Client: The target is an Hpt domain protein from Bermanella: MSSIDQHQMSELKEIMEDDFQDLIDTYLRDTERKLSDIQQALDAGDSQKVGELAHSLKGASANICALPLSELCATLERQGKSNDLQSSPQILQSIQTEYQSVKTALNQL

The starting binder is this nanobody: QVQLQESGGGLVQAGGSLRLSCAASGNITKFEEMGWYRQAPGKEREFVAGILIINTDYADSVKGRFTISRDNAKNTVYLQMNSLKPEDTAVYYCAADDFFKGKKYWGQGTQVTVSS

Backbone model:
Amino acid sequence: MSSIDQHQMSELKEIMEDDFQDLIDTYLRDTERKLSDIQQALDAGDSQKVGELAHSLKGASANICALPLSELCATLERQGKSNDLQSSPQILQSIQTEYQSVKTALNQL
Amino acid sequence: QVQLQESGGGLVQAGGSLRLSCAASGNITKFEEMGWYRQAPGKEREFVAGILIINTDYADSVKGRFTISRDNAKNTVYLQMNSLKPEDTAVYYCAADDFFKGKKYWGQGTQVTVSS
């Protein structure tokens, strides 16, 4: 499954016009910060913060057509909302791996 | 700077409908997300619905009953609320995420009261 939906990406480029590259640059920078913040929230056992950060990353990833990453974030969001972080470290690791694939794909645009 | 003004709240009987509006003023035209949150008495503010650049998203509790839409010419986001239940009673807040500046903007809120 492609890390980036190419059909939706073409639609996004049309909608964003001159802002497209700024959107991508901002996404990459903000996502790196959010991944660090999620790790810190996990280390603190702060399930509400994990859920909030995961929700934000889910939306941002869907906006740049990274649907597999967005689905992983939805899983982490659900874990935060249910106050059950037992498998959250493994999900975060999957998120980080998928993010590297997304980053590679976005840099090739 | 962005200002958000909600309207359309009020009192309605269970099973009824309301349409909320959120007018945005300012020169930010491509938010990552605009949407609605709500806060019932004694509870935390919760996400209701969002409209992203490409997609929409809904809280599970409102799926199939609420519809978010946007009119870009008016810089306005709408929440059509159908089949209202007493548990939908809350103050509804409009929110906008300015993706480029990393800021989130909030409206003042509009009261929705659903009587049984």
């Amino acid at each position: 499954m492609s890390s980036i939906d190419q059909h939706q990406m073409s639609e996004l480029k049309e909608i964003m016009e001159d802002d497209f590259q700024d959107l991508i640059d901002t996404y990459l920078r903000d996502t790196e910060r959010k991944l660090s913040d999620i790790q810190q929230a996990l280390d603190a056992g702060d399930s509400q913060k994990v859920g909030e950060l995961a929700h934000s990353l889910k939306g941002a990833s869907a906006n740049i057509c990274a649907l597999p990453l967005s689905e992983l974030c939805a899983t982490l969001e659900r874990q935060g909302k249910s106050n059950d972080l037992q498998s959250s470290p493994q999900i975060l690791q999957s998120i980080q791996t998928e993010y590297q694939s997304v980053k590679t794909a976005l840099n090739q645009l | 700077q962005v200002q958000l003004q909600e309207s359309g709240g009020g009192l309605v009987q269970a099973g009824g409908s309301l349409r909320l509006s959120c007018a945005a003023s300012g020169n930010i035209t491509k938010f990552e997300e605009m949407g609605w949150y709500r806060q019932a008495p004694g509870k935390e503010r919760e996400f209701v619905a969002g409209i992203l650049i490409i997609n929409t998203d809904y809280a599970d509790s409102v799926k199939g009953r609420f519809t978010i839409s946007r009119d870009n010419a008016k810089n306005t986001v709408y929440l059509q609320m159908n089949s209202l239940k007493p548990e939908d009673t809350a103050v509804y807040y409009c929110a906008a995420d300015d993706f480029f500046k990393g800021k989130k903007y909030w409206g003042q809120g509009t009261q929705v009261t659903v009587s049984s």

Consultant: All structures and binding effects here are model predictions, so experiments might show something different.

Client: Numbering sequentially along each chain, binder I53 touches target L12, I15, M16, L23 and N63. I to M at position 53 would impair recognition. True?

Consultant: True, predicted recognition is impaired. No reliable binding pose emerges; perhaps flexible methionine fits this largely hydrophobic patch less snugly.

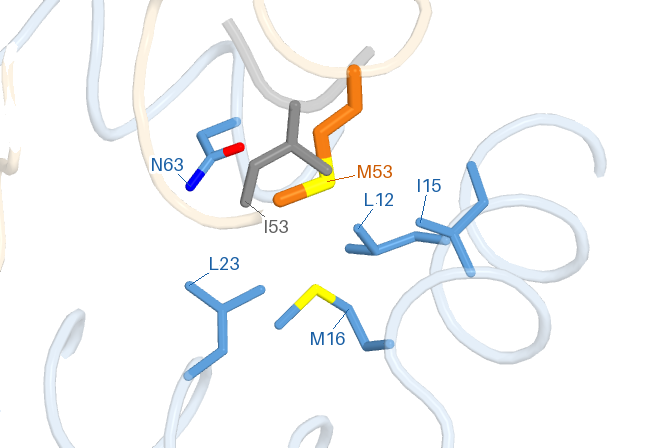
I to M at position 53, with the old side chain gray, the new one orange, and target L12, I15, M16, L23 and N63 blue. In every panel, a dashed line is a polar contact in that particular model; the text goes by what most predictions agree on, which may be fewer bonds.

Client: Binder I54 touches target L12, and binder F99 touches target L23 and T26. Would I to N at position 54 plus F to Y at position 99 improve our hit?

Consultant: No, a predicted setback, with no dependable pose. Both mutations add polarity, which may disturb hydrophobic packing.

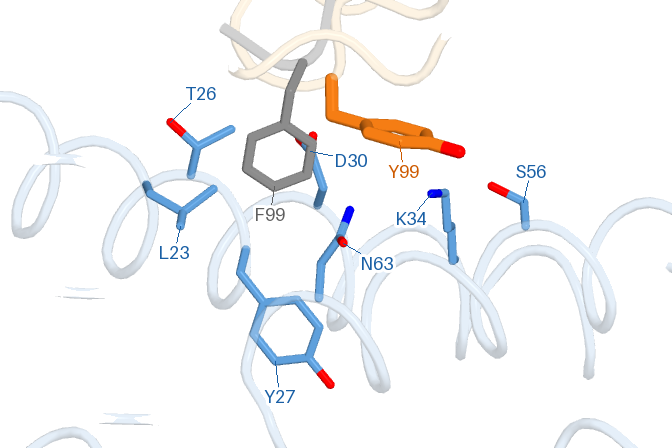
F to Y at position 99, overlaid on the earlier pose, with target L23, T26, Y27 and D30.

Client: Does F to W at position 99, against target L23 and T26, enhance binding?

Consultant: No, predicted binding is essentially unaltered, so the parent sequence stays. Tryptophan keeps both contacts and adds target A60, suggesting room for a larger ring but little reward.

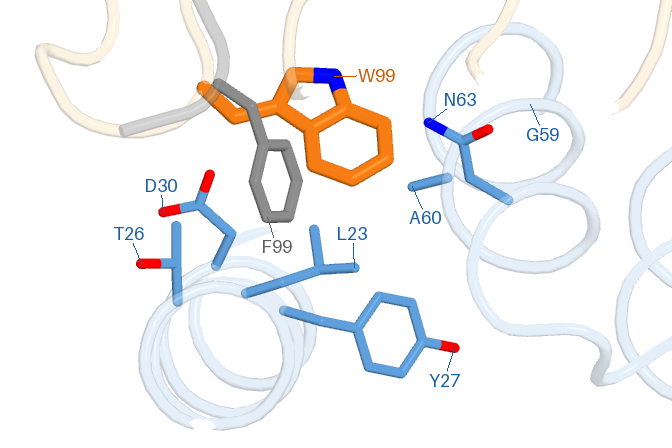
F to W at position 99, with target L23, T26 and A60.

Client: Binder E32 touches target A60 and makes a backbone hydrogen bond to target N63. What's the verdict on E to K at position 32?

Consultant: Indifferent: no real predicted change. The A60 contact goes, as does binder L52's contact with N63. The backbone bond needs no particular side chain and survives, possibly explaining the tolerance.

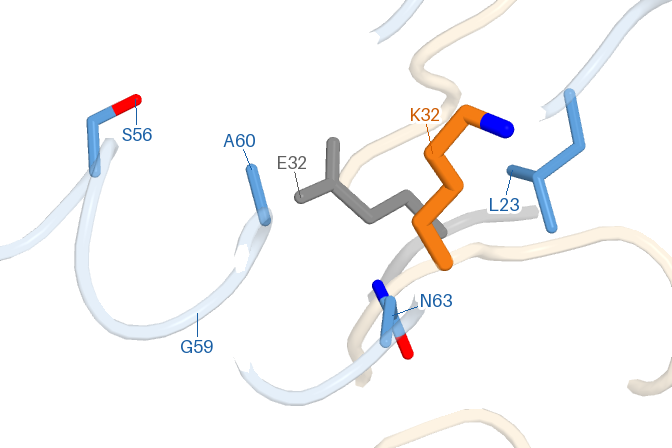
E to K at position 32, with target A60 and N63.

Client: Binder F100 touches target M16 and D22, while binder I53 and F99 share target L23. Say what I to L at position 53 does, together with F to Q at positions 99 and 100.

Consultant: They loosen the modelled interaction, leaving the pose uncertain. Trading two rings for polar amides probably sacrifices hydrophobic contact, though no single mutation can be blamed.

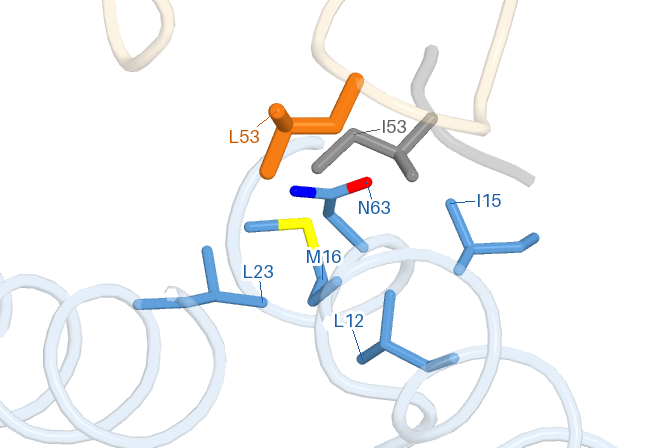
I to L at position 53, with target L12, M16 and L23.

Client: Binder D57 forms a salt bridge with target K58; binder E32 and I53 both bond to target N63. Good or bad: E to W at position 32, I to T at position 53 and D to R at position 57?

Consultant: Bad for predicted binding, with no trustworthy pose. Arginine may repel K58, and threonine offers less hydrophobic surface.

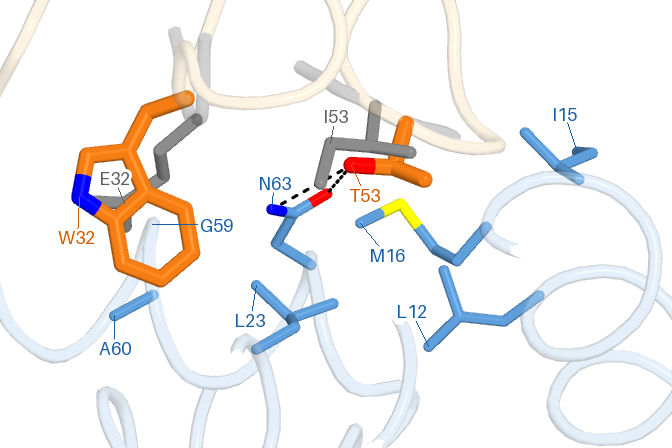
I to T at position 53 and E to W at position 32, with target L12, A60 and N63.

Client: Binder E32, I54 and F100 touch target A60, L12 and M16, respectively. E to Y at position 32, I to S at position 54 and F to K at position 100 would impair recognition. True?

Consultant: True, computed recognition suffers. The binder finds no convincing placement, plausibly because two hydrophobic side chains become polar.

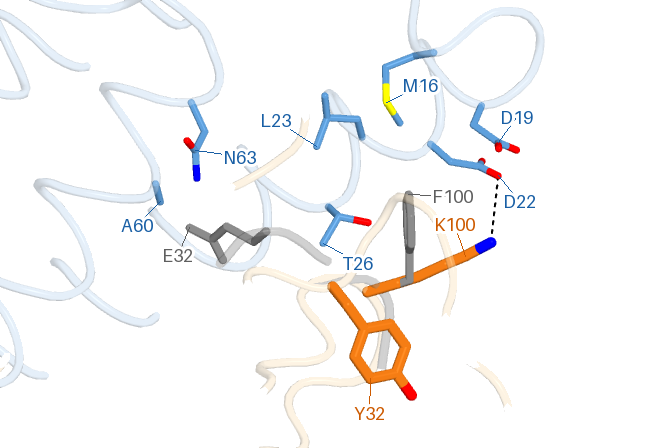
F to K at position 100 and E to Y at position 32, with target M16, D22 and A60.

Client: Binder N55 only grazes target A62, while binder I54 and F100 cover target L12, M16 and D22. Would I to L at position 54, N to G at position 55 and F to L at position 100 improve on the parent sequence?

Consultant: Yes, a large predicted improvement, and this becomes the parent sequence. Binder L54 meets target E11 and L12; binder L100 meets target D19, D22 and L23; binder F99 gains target D30. Binder L52 loses target N63, and binder I53 loses target M16. The leucines may fit better while glycine relaxes the loop, but their contributions cannot be separated.

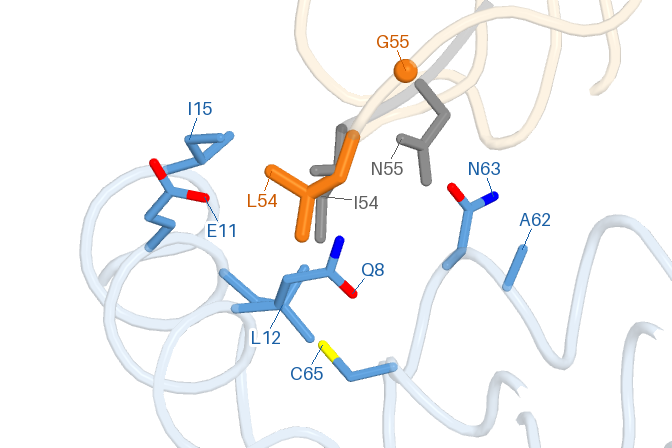
I to L at position 54 and N to G at position 55, with target E11, L12 and A62.

Client: Binder T29 grazes target I15, binder E32 hydrogen-bonds to target A60, and binder I53 touches target L12, I15 and N63. Does combining T to K at position 29, E to A at position 32 and I to Y at position 53 enhance binding?

Consultant: No, it reduces predicted binding. Lysine still grazes I15, and tyrosine trades I15 for target M16 and L23. Alanine loses A60, and binder L54 loses L12. These mixed changes leave the cause unclear.

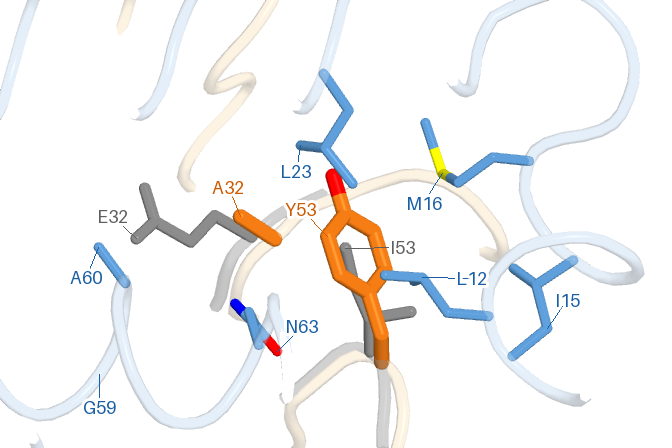
I to Y at position 53 and E to A at position 32, with target M16, L23 and A60.

Client: Binder T29 and I53 lie by target I15; binder D97 has no lasting target contact. What's the verdict on T to K at position 29, I to Y at position 53 and D to E at position 97?

Consultant: Unfavorable: much weaker predicted binding. Without a reliable pose, contacts cannot explain it, though the longer glutamate might disturb the binder's CDR3 loop.

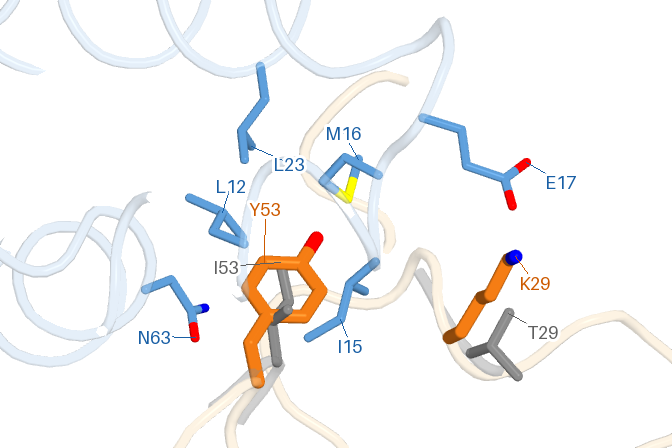
I to Y at position 53 and T to K at position 29, with target I15, M16 and E17.

Client: Binder E32 and I53 still meet target A60 and L12, respectively. Say what just E to A at position 32 and I to Y at position 53 do.

Consultant: They tighten the modelled interaction and join the parent sequence. Tyrosine spans target L12, I15, M16, L23 and N63, plausibly filling the patch better, and both backbone bonds to N63 persist. Binder L100 gains M16, while binder L54 loses L12. The earlier, weaker design with this pair differs only by binder K29, implicating that lysine.

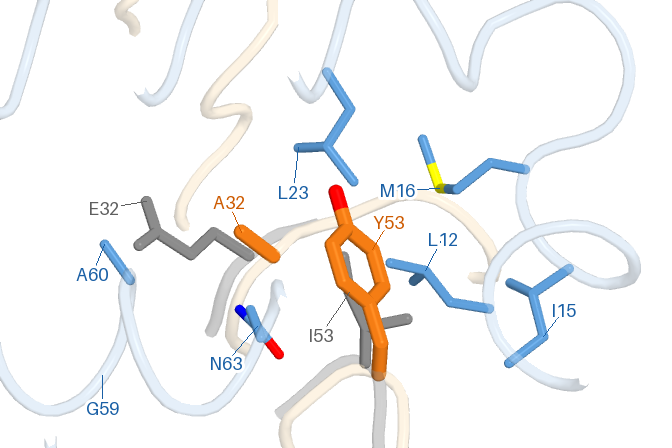
I to Y at position 53 and E to A at position 32, with target I15, M16 and N63.

Client: Binder F99 rests against target L23, T26, Y27 and D30. Good or bad: F to N at position 99?

Consultant: Very bad in the predictions, with no credible pose. A small amide probably cannot replace a ring lying along this helix.

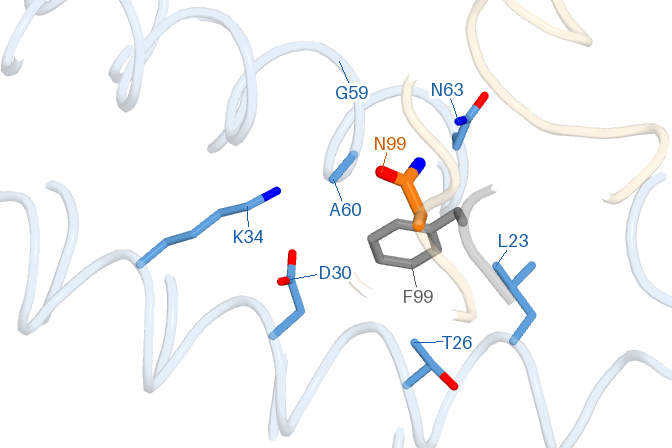
F to N at position 99, with target L23, T26 and D30.

Client: Binder L54 touches target Q8, E11 and I15. L to F at position 54 would impair recognition. True?

Consultant: Not true; predicted recognition stays steady, and leucine is retained. Phenylalanine adds target L12 and C65, but binder Y53 loses target L23, so gains and losses may cancel.

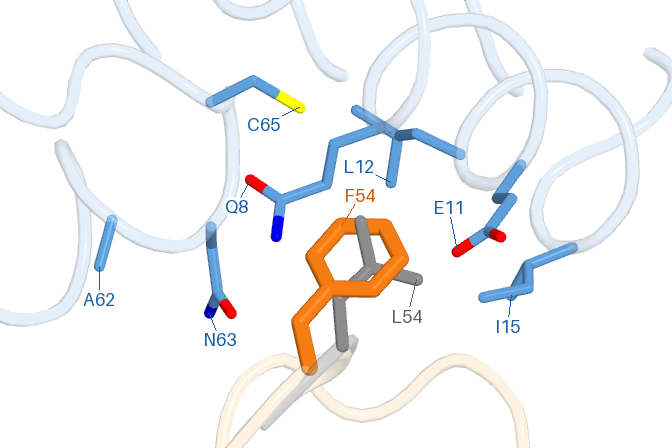
L to F at position 54, with target Q8, L12 and C65.

Client: Binder M34 makes no consistent target contact. Would M to I at position 34 improve our hit?

Consultant: Yes, a predicted improvement, carried into the parent sequence. Isoleucine makes no stable contact either, but binder E33 and Y37 gain hydrogen bonds to target H55, and binder E46 forms a salt bridge with target K81. Binder K30 and L100 lose target M16. The benefit seems indirect, perhaps through repacking inside the nanobody.

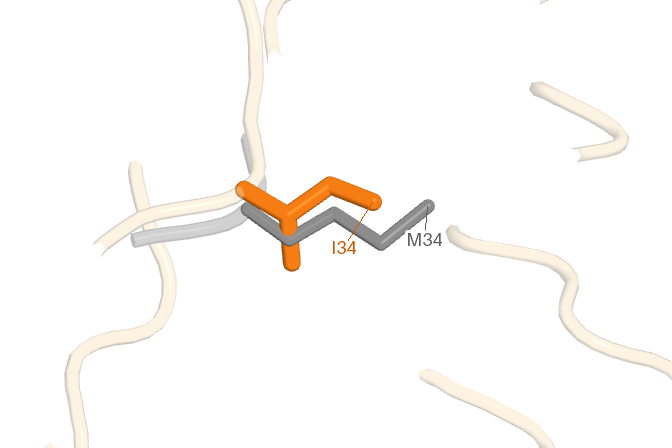
M to I at position 34, with no target residue near enough to show.

Client: Binder A32 bonds through its backbone to target N63, and binder D57 pairs with target K58. Does A to K at position 32 with D to G at position 57 enhance binding?

Consultant: No, it greatly reduces predicted binding. Lysine touches N63, but the backbone bond, the K58 bridge and both bonds to target H55 vanish. Since an earlier parent sequence tolerates this lysine, the lost bridge is a likely but unproven cause.

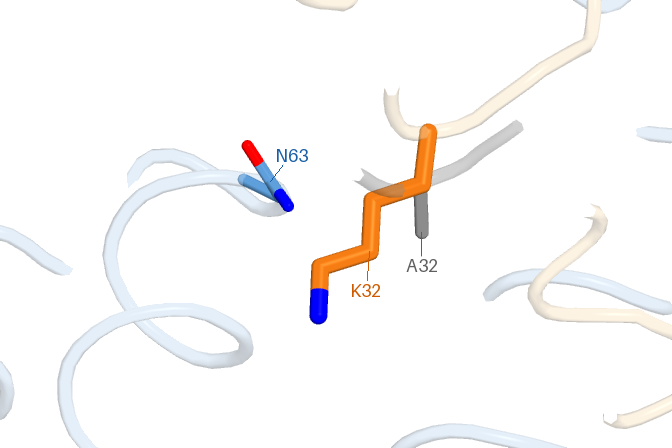
A to K at position 32, with target N63.

Client: Binder E33 hydrogen-bonds to target H55. What's the verdict on E to Y at position 33?

Consultant: Unfavorable: far weaker computed binding. Tyrosine finds no steady partner, and binder Y37, E44 and E46 lose target H55, Q48 and K81, respectively. Glutamate may anchor that whole polar network.

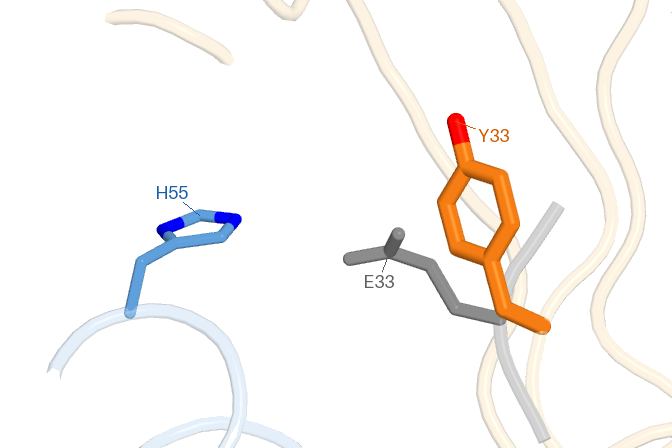
E to Y at position 33, with target H55.

Client: Binder A32 bonds to target N63; binder L100 touches target D19, D22 and L23. Say what A to E at position 32 and L to F at position 100 do.

Consultant: They sharply loosen the predicted interaction. These restored starting residues regain target A60 and M16, but binder Y37, E46 and F99 lose target H55, K81 and D30, respectively. The extra bulk may shift the binder.

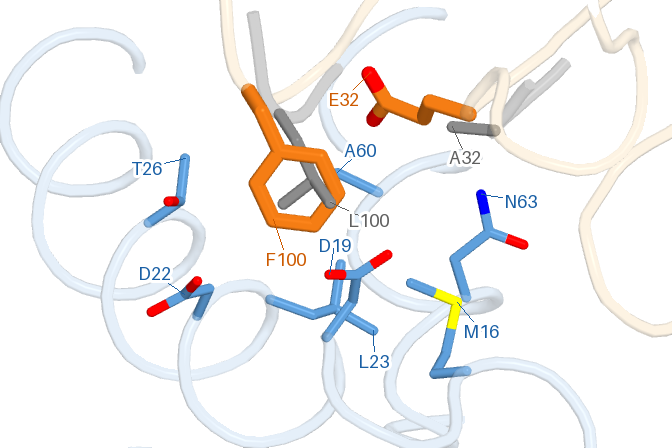
L to F at position 100 and A to E at position 32, with target M16, D22 and A60.

Client: Binder L52 skims target G59, A62 and N63, while binder F99 and L100 share target L23. Good or bad: L to Y at position 52, F to Y at position 99 and L to F at position 100?

Consultant: Very bad for expected binding. Binder Y52 meets N63, binder Y99 hydrogen-bonds to target D30, and binder F100 trades target D19 for M16. The bridge to target K81 breaks, but the contacts hardly explain so large a drop.

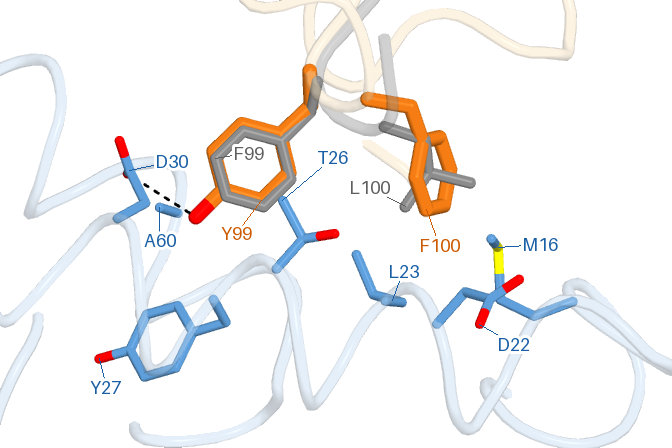
F to Y at position 99 and L to F at position 100, with target M16, L23 and D30.

Client: Binder L52 still skims target A62, and binder F99's contacts include target D30 and A60. L to I at position 52 with F to Y at position 99 would impair recognition. True?

Consultant: True, predicted recognition is severely impaired. Isoleucine makes only glancing contact, tyrosine bonds to D30 but loses A60, and binder Y37 and E46 lose target H55 and K81. Burying the hydroxyl may cost more than its bond repays, though no design isolates it.

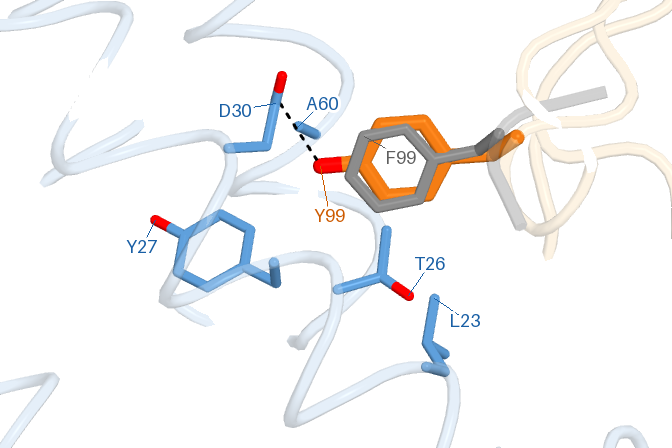
F to Y at position 99, with target Y27, D30 and A60.

Client: Which design is best overall?

Consultant: The one carrying A32, I34, Y53, L54, G55 and L100, predicted to bind far better than the start: QVQLQESGGGLVQAGGSLRLSCAASGNITKFAEIGWYRQAPGKEREFVAGILYLGTDYADSVKGRFTISRDNAKNTVYLQMNSLKPEDTAVYYCAADDFLKGKKYWGQGTQVTVSS

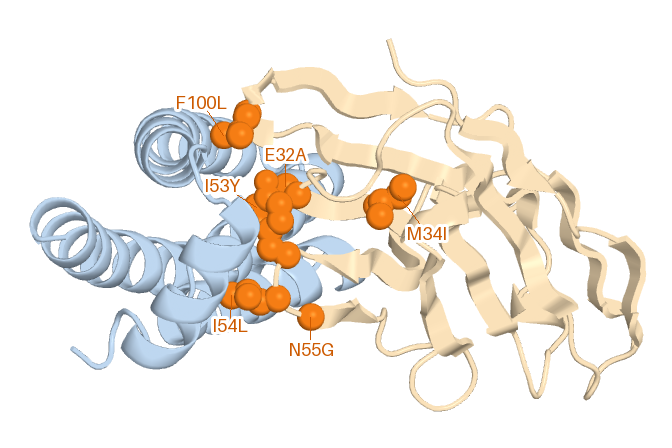
The final complex, target pale blue and binder pale orange, with side chains that differ from the start as orange spheres.

Client: What does this target want from a binder?

Consultant: The predictions favor hydrophobic cover for its helices: binder Y53 over target L12, M16 and L23, leucine or phenylalanine at binder position 54, phenylalanine or tryptophan at 99, and leucine at 100. Small A32 preserves the binder's backbone bond to target N63, while binder I34 seems to help indirectly.

They also favor polar partners nearby: binder E33 and Y37 for target H55, and acidic binder D57 and E46 for target K58 and K81. They disfavor lysine at binder position 29, tyrosine at 33, methionine at 53 and asparagine at 99, along with the combinations that remove D57, put tyrosine at 99, or make 54 or 100 polar.